The target is an XRE family transcriptional regulator from Ammonifex degensii, possibly a single domain of it.

Target sequence: MPGQSETRHVARRIIEQAVLDALKGDQGALLFLARACDQDGYERYVFEVAGIDPQKVWDWVVKKLSTTPKERPETKLQALRRSYGLTLKELSRRVGISATFLGLLERGEKRASPATRELLAQHFNVPEHELFDPEGYARKGGNE

Starting nanobody, numbered sequentially along the chain like the target: EVQLVESGGGLVQAGGSLRLSCVASGITISTNYLAWYRQPPGNERDWVATIHLRVIVYADSVKGRFTVSRDNAKNTLYLQMNSLEPEDTATYYCWDNNNKIWGQGTLVTVSS

Predicted starting complex, target first:
């Protein structure tokens, strides 16, 4: 009766969740999508039931993850600044650190001193360890 | 006209390393969905790893031991295989999903 419709709905929910997780860089979700493209098995079956071409989903996800640096931030600090709509100059004025040095910090090219890490973490109201590794370099990745 | 040519296979002792190459001609592979597969003697072709743009994924059986890379200037896909085991014995193929082509394969034999 509604069993095929419910099965299709469940399959589409599985794919949707895998896409959301893959966009966050989850390797298990990326593996699920790759297997659906490359191998017979459960993952491909899910896409068949959903009526969705796994190659199109994979291509779209990979393109989003591979956006050039100007559209996809390389570090969490860069992502945070952009999410507030701030240029480096605007952030510079707010925190009292030169725009040039902020640029180096957010690209992970220079180490932030403990005082600088604390200042930036407090400005964005996030824990210091979300922005910087223990050595003081900006952590890779984007918005979570 | 489009070709993929694998090389670098051979006989290696368990625990050893090999680097396989897949040279593409007639196409530019820098943005393509590329994969490594392997076919053990008398068995089906098994997926090993995929590279597409900046994204790389590995089969669980090779994770941590094998590394995929690409040299766009040489239009070449690589598979660095470390800590080789006898179970890695297979003919290794590269696959370009965009053009739907296989290479001819290169044999890797891992002796114990």
């Amino acid at each position: 009766m509604p069993g095929q419709s419910e099965t299709r709905h469940v399959a589409r929910r599985i794919i949707e969740q895998a896409v959301l997780d893959a966009l966050k860089g989850d390797q298990g979700a990326l593996l699920f999508l790759a297997r659906a493209c490359d191998q017979d098995g459960y993952e491909r079956y899910v896409f068949e039931v959903a009526g969705i071409d796994p190659q199109k989903v994979w291509d779209w996800v990979v393109k989003k993850l591979s956006t050039t640096p100007k559209e996809r931030p390389e570090t969490k600090l860069q992502a945070l600044r952009r999410s507030y709509g701030l240029t480096l100059k605007e952030l510079s004025r707010r925190v009292g650190i030169s725009a040039t040095f902020l640029g180096l910090l957010e690209r992970g090219e220079k180490r932030a001193s403990p005082a600088t890490r604390e200042l930036l973490a407090q400005h964005f109201n996030v824990p210091e360890h979300e922005l910087f590794d223990p050595e003081g370099y900006a952590r890779k990745g984007g918005n979570e | 006209e489009v070709q993929l040519v694998e090389s670098g296979g051979g006989l290696v002792q368990a625990g050893g390393s090999l680097r396989l190459s897949c040279v593409a001609s007639g196409i530019t592979i820098s943005t393509n969905y590329l994969a490594w597969y392997r076919q053990p003697p008398g068995n089906e072709r098994d997926w090993v790893a995929t590279i597409h743009l900046r994204v790389i994924v590995y089969a669980d059986s090779v994770k941590g031991r094998f590394t995929v890379s690409r040299d766009n200037a040489k239009n070449t896909l690589y598979l660095q295989m470390n800590s080789l085991e006898p179970e890695d014995t297979a003919t290794y193929y590269c696959w370009d999903n965009n053009n739907k082509i296989w290479g001819q394969g290169t044999l890797v034999t891992v002796s114990s």

All structures and binding outcomes described here are computed predictions, and none comes from an assay.

The first variant changes the binder's tyrosine 33 to phenylalanine. In the starting design, which is the initial baseline, this CDR1 tyrosine hydrogen-bonds to the target's Asp38 and rests against both that residue and the target's Trp58. Predicted binding is much weaker. The variant cannot be placed reliably on the target, so its contacts are unknown. Phenylalanine keeps the ring but lacks the hydroxyl, which suggests that the carboxylate of Asp38 needs a polar partner here.

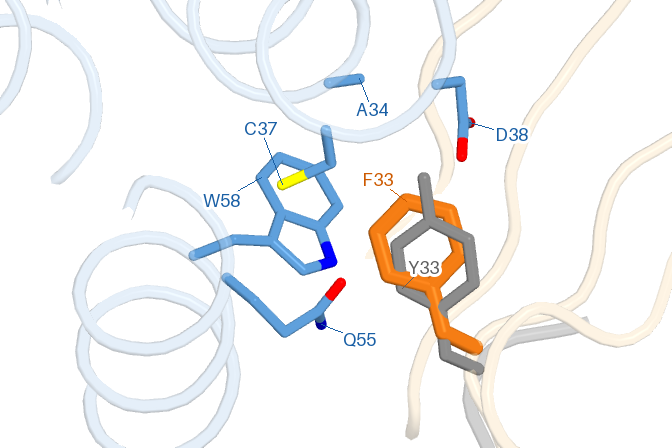
Tyrosine 33 to phenylalanine beside the target's Asp38, Gln55 and Trp58, with the old side chain in gray, the new one in orange and target residues in blue. Each close-up shows one of several predicted models, with close polar atoms joined by dashes; the text goes by what most predictions agree on, which may be fewer bonds.

In CDR3, the binder's Asn97 forms a hydrogen bond with the target's Gln55. Mutating asparagine 97 to glutamine is predicted to be harmful. No dependable model of the complex emerges. The amide is retained but sits one methylene farther out, so it may no longer meet its partner comfortably.

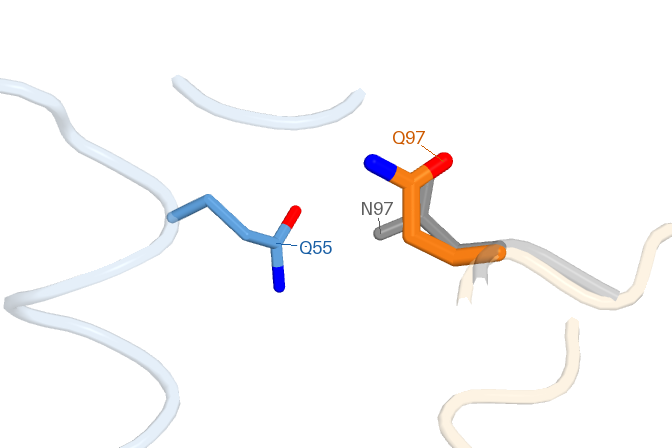
Asparagine 97 to glutamine near the target's Gln55, with the variant laid onto the earlier design's pose.

The next mutation, tyrosine 33 to tryptophan, again replaces the binder's contact with the target's Asp38 and Trp58. It underperforms the baseline in silico by a wide margin, and its binding mode is uncertain. Tryptophan can donate a hydrogen bond, but its donor is fixed in a broad, rigid ring system that may be unable to face Asp38 without crowding its neighbours.

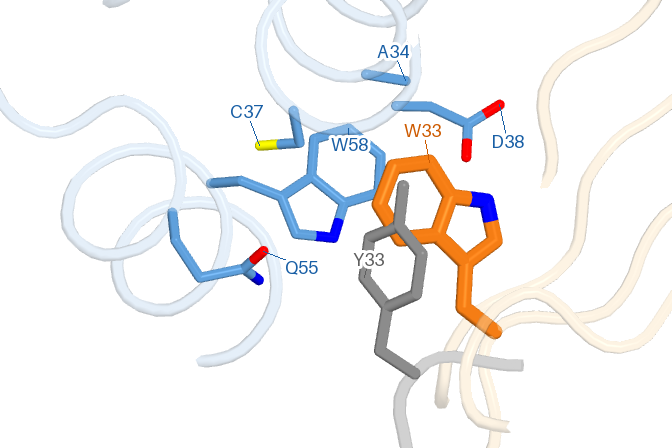
Tyrosine 33 to tryptophan among the target's Ala34, Cys37, Asp38, Gln55 and Trp58.

Two binder mutations are then combined: tyrosine 33 to asparagine and tyrosine 58 to lysine. The first removes the ring beside the target's Asp38 and Trp58, while the second replaces a CDR2 residue that only grazes the target's Leu31. The pair is expected to reduce affinity. With no trustworthy structure and both positions altered, this variant alone cannot show which change is responsible.

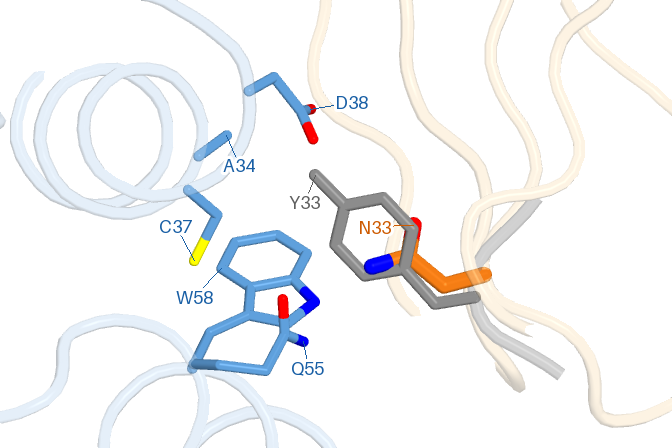
Tyrosine 33 to asparagine, with the target's Asp38, Gln55 and Trp58 nearby.

Changing tyrosine 33 to glutamate puts an acid in place of the binder's hydrogen-bond donor to the target's Asp38. The result is a large predicted loss. Although the geometry is unresolved, charge repulsion is a likely cause, since glutamate would bring its carboxylate toward that of Asp38.

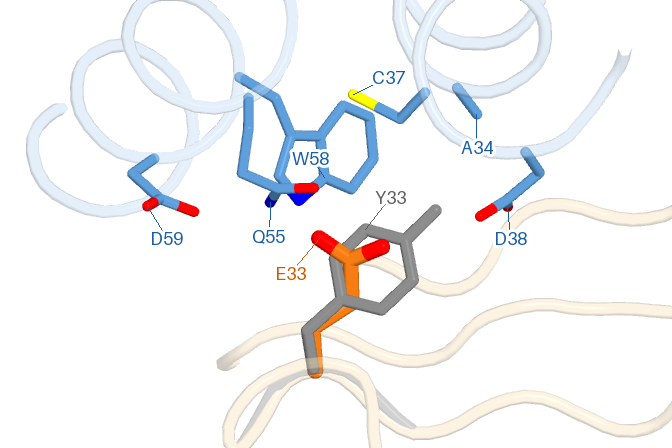
Tyrosine 33 to glutamate near the target's Asp38, Trp58 and Asp59, with the variant laid onto the earlier design's pose.

Tyrosine 33 to asparagine is also tried alone, replacing the same contacts with the target's Asp38 and Trp58. Predicted binding is weaker, and the complex again has no reliable arrangement. This mutation is therefore enough to produce a loss like that of the earlier pair. Asparagine costs less than phenylalanine, perhaps because it remains polar, but it is probably too short to do the tyrosine's job.

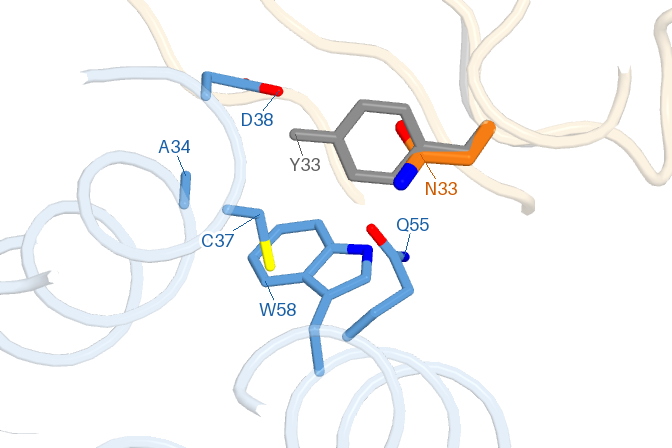
Tyrosine 33 to asparagine, laid onto the earlier design's pose beside the target's Asp38, Gln55 and Trp58.

The binder's Thr50, in CDR2, supplies another hydrogen bond to the target's Asp38. Mutating threonine 50 to glutamine is predicted to be very harmful. The modelling gives no credible placement for this variant. A plausible reading is that the site suits a compact hydroxyl, and that a longer amide overshoots the aspartate or crowds the groups around it.

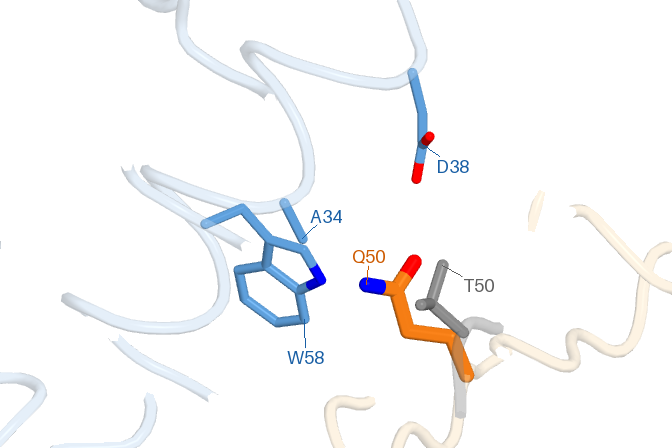
Threonine 50 to glutamine beside the target's Ala34, Asp38 and Trp58.

Another variant changes histidine 52 to isoleucine and valine 55 to aspartate, both in the binder's CDR2. His52 hydrogen-bonds to the target's Trp58 and lies against it and Val62, while Val55 nestles among the target's Leu30, Trp58, Val62 and Leu65. Together the mutations are expected to reduce affinity sharply, and the new contacts cannot be established. Isoleucine has no side-chain hydrogen-bonding group, and aspartate would press a charge into a hydrophobic patch. Either could account for the result.

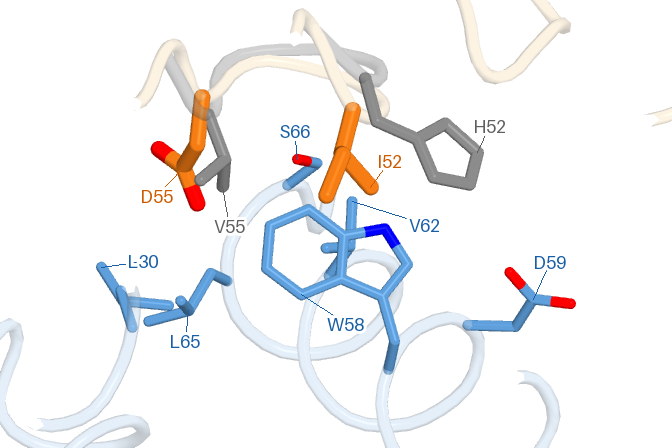
Histidine 52 to isoleucine and valine 55 to aspartate, laid onto the earlier design's pose near the target's Leu30, Trp58, Val62 and Leu65.

Tyrosine 33 to phenylalanine is next paired with arginine 54 to lysine. The binder's tyrosine engages the target's Asp38 and Trp58, and its arginine touches the target's Ser66 and hydrogen-bonds to it through the backbone. This variant falls far short of the baseline in silico, with no convincing bound structure. Phenylalanine alone does similar damage, so little can be inferred about the lysine beyond its failure to compensate.

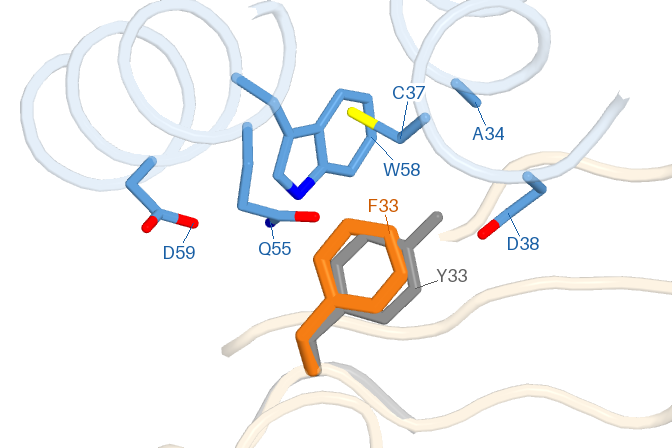
Tyrosine 33 to phenylalanine near the target's Asp38, Gln55 and Trp58, with the variant laid onto the earlier design's pose.

Mutating the binder's tyrosine 58 to tryptophan enlarges a residue that has only glancing contact with the target's Leu31. Predicted binding is stronger, and this variant becomes the baseline. The new indole lies against a different patch of the target, formed by Ser83, Tyr84 and Gly85. Framework contacts appear as well: the binder's Ser17 meets the target's Asn125, its Lys63 meets Gly85, and its Gly64 forms a backbone-to-backbone hydrogen bond with Tyr84. The benefit may come from this wider interface as much as from the ring itself.

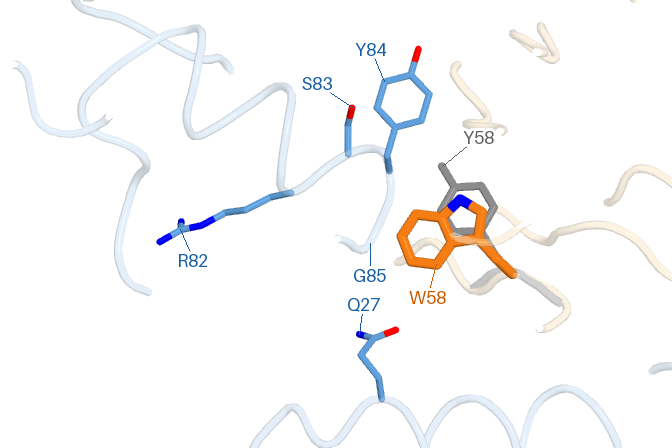
Tyrosine 58 to tryptophan beside the target's Ser83, Tyr84 and Gly85, with the old binder laid onto the new pose.

On this baseline, the binder receives tyrosine 33 to serine and arginine 54 to asparagine. Tyr33 here hydrogen-bonds to the target's Asp38 and also contacts its Gln55 and Trp58, while the backbone of Arg54 bonds to the target's Ser66. The combination brings a predicted loss. Ser33 hardly reaches the target's Trp58 and makes no bond to Asp38, and the binder's Tyr37 and Trp47 also lose hydrogen bonds to that aspartate. Asn54 touches and bonds to Ser66, the binder's Thr67 gains a bond to the target's Ser83, and the binder's Trp58 picks up the target's Gln27. These additions apparently do not offset the thinner network around Asp38, though the two mutations are not separated.

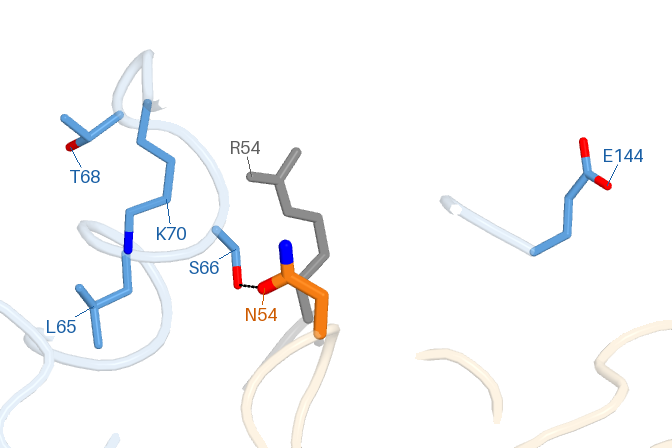
Arginine 54 to asparagine near the target's Leu65, Ser66, Thr68 and Lys70.

A further variant changes the binder's tyrosine 33 to lysine and tryptophan 58 to valine. The tyrosine contacts the target's Asp38, Gln55 and Trp58, and the tryptophan covers the target's Ser83, Tyr84 and Gly85. Predicted binding is much stronger, and both mutations pass into the new baseline. Lys33 forms a salt bridge with Asp38, hydrogen-bonds to Gln55 and lies along the target's Trp58, whereas Val58 only skims the target. The binder's Lys63 gains a salt bridge with the target's Glu90, and its Thr67 bonds to Ser83. Meanwhile, binder residues Trp47 and Asn97 lose their hydrogen bonds to Asp38 and Gln55, and Ser17 leaves Asn125.

Lysine seems well matched to this site, offering reach, a hydrocarbon stem for the aromatic neighbour and a positive tip for the acid. The smaller valine may also let the framework settle closer, so the gain belongs to the pair.

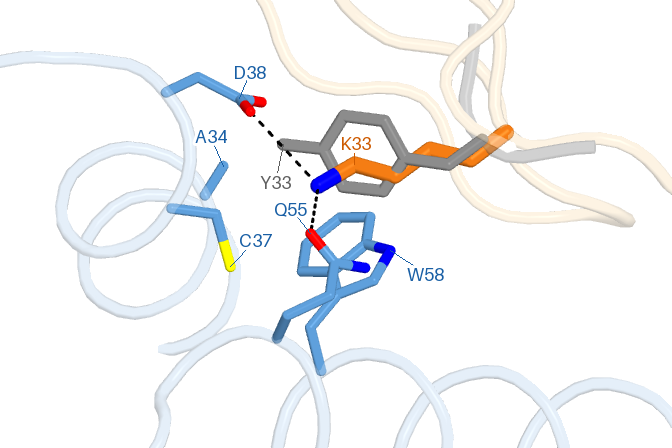
Tyrosine 33 to lysine among the target's Ala34, Cys37, Asp38, Gln55 and Trp58.

The binder's Arg54 now touches the target's Ser66 and bonds to it through the backbone, while lying near the like charge of the target's Lys70. Mutating arginine 54 to tryptophan is predicted to be harmless but no real help, so the baseline stands. Trp54 contacts the target's Leu65, Glu71, Arg72, Pro73 and Asn143, with a backbone hydrogen bond to the last. Binder residues Ser17 and Asn82 gain bonds to the target's Asn125, and Asn97 regains Gln55, but the binder's Leu53 loses Ser66. The contacts do not explain why the added surface and the removal of a like charge yield no net benefit.

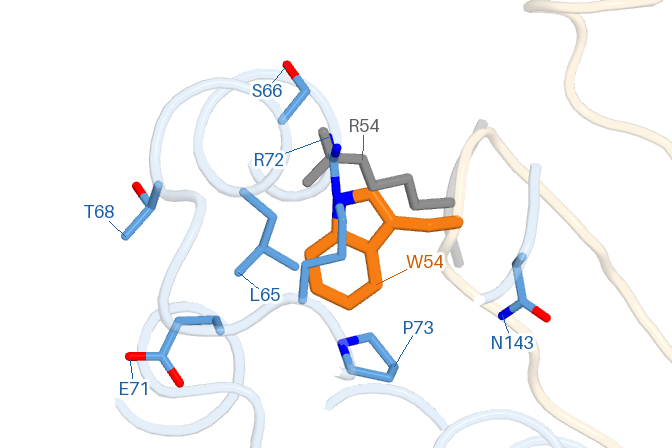
Arginine 54 to tryptophan with the target's Leu65, Ser66, Glu71, Arg72, Pro73 and Asn143.

Isoleucine 56 to leucine alters a binder residue in CDR2 that leans against the target's Ser83. Predicted binding is essentially unchanged, and the baseline keeps its isoleucine. Leucine makes the same contact, and the binder's Asn97 recovers its hydrogen bond to the target's Gln55. The position appears indifferent to where a side chain of this size branches.

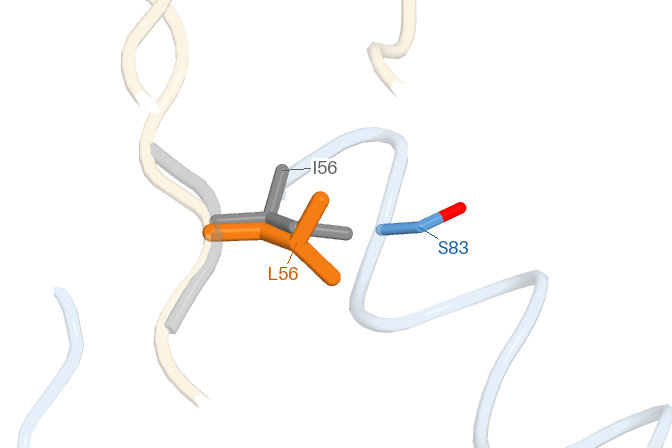
Isoleucine 56 to leucine beside the target's Ser83.

Changing the binder's lysine 33 to valine replaces the residue that pairs with the target's Asp38, bonds to Gln55 and rests on Trp58. This is expected to reduce affinity greatly, and the variant is not kept. It has no reliable modelled placement, but a short, nonpolar valine could supply neither the salt bridge nor the hydrogen bond. The result supports an important role for Lys33, without showing how much of the earlier gain comes from the binder's Val58.

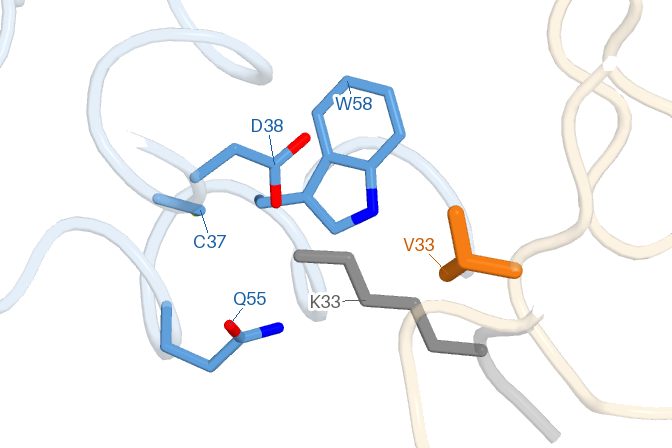
Lysine 33 to valine near the target's Cys37, Asp38, Gln55 and Trp58.

The best design overall carries tyrosine 33 to lysine and tyrosine 58 to valine, the latter reached by way of tryptophan. It far outperforms the starting nanobody in silico, although its modelled interface is only moderately certain.

Final sequence: EVQLVESGGGLVQAGGSLRLSCVASGITISTNKLAWYRQPPGNERDWVATIHLRVIVVADSVKGRFTVSRDNAKNTLYLQMNSLEPEDTATYYCWDNNNKIWGQGTLVTVSS

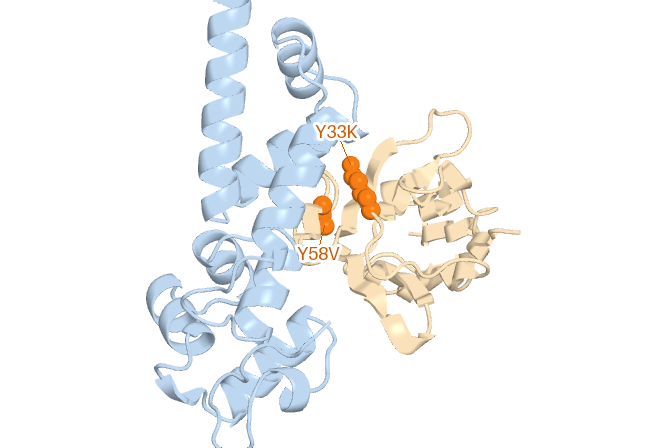
The whole final complex, with the target in pale blue, the binder in pale orange and the side chains that differ from the start as orange spheres.

The predictions favor a binder that surrounds the target's Asp38 with well-placed polar partners: a long, positive side chain at binder position 33 and a compact hydroxyl at position 50. Tyrosine is workable at 33, but short, acidic or purely nonpolar residues fare poorly there, as does tryptophan. Longer amides are disfavored at positions 50 and 97.

Next to Asp38, the modelled interface covers the target's hydrophobic Leu30, Leu31, Ala34, Trp58 and Val62 with the binder's Trp47, Leu53, Val55 and Val57, while His52 hydrogen-bonds to the target's Trp58. This arrangement is best preserved, without introducing an acid, although the evidence rests on one double mutation. At the edges, the binder's Asp60 and Lys63 pair with the target's Arg35 and Glu90, and its Gly64, Thr67 and Asn82 bond to the target's Ser83 and Tyr84; these contacts are untested by mutation. Binder positions 54 and 56 tolerate some change, and position 58 need not be large when lysine occupies 33. Above all, the predictions favor matching charge and reach at Asp38 while keeping the neighbouring hydrophobic surface covered.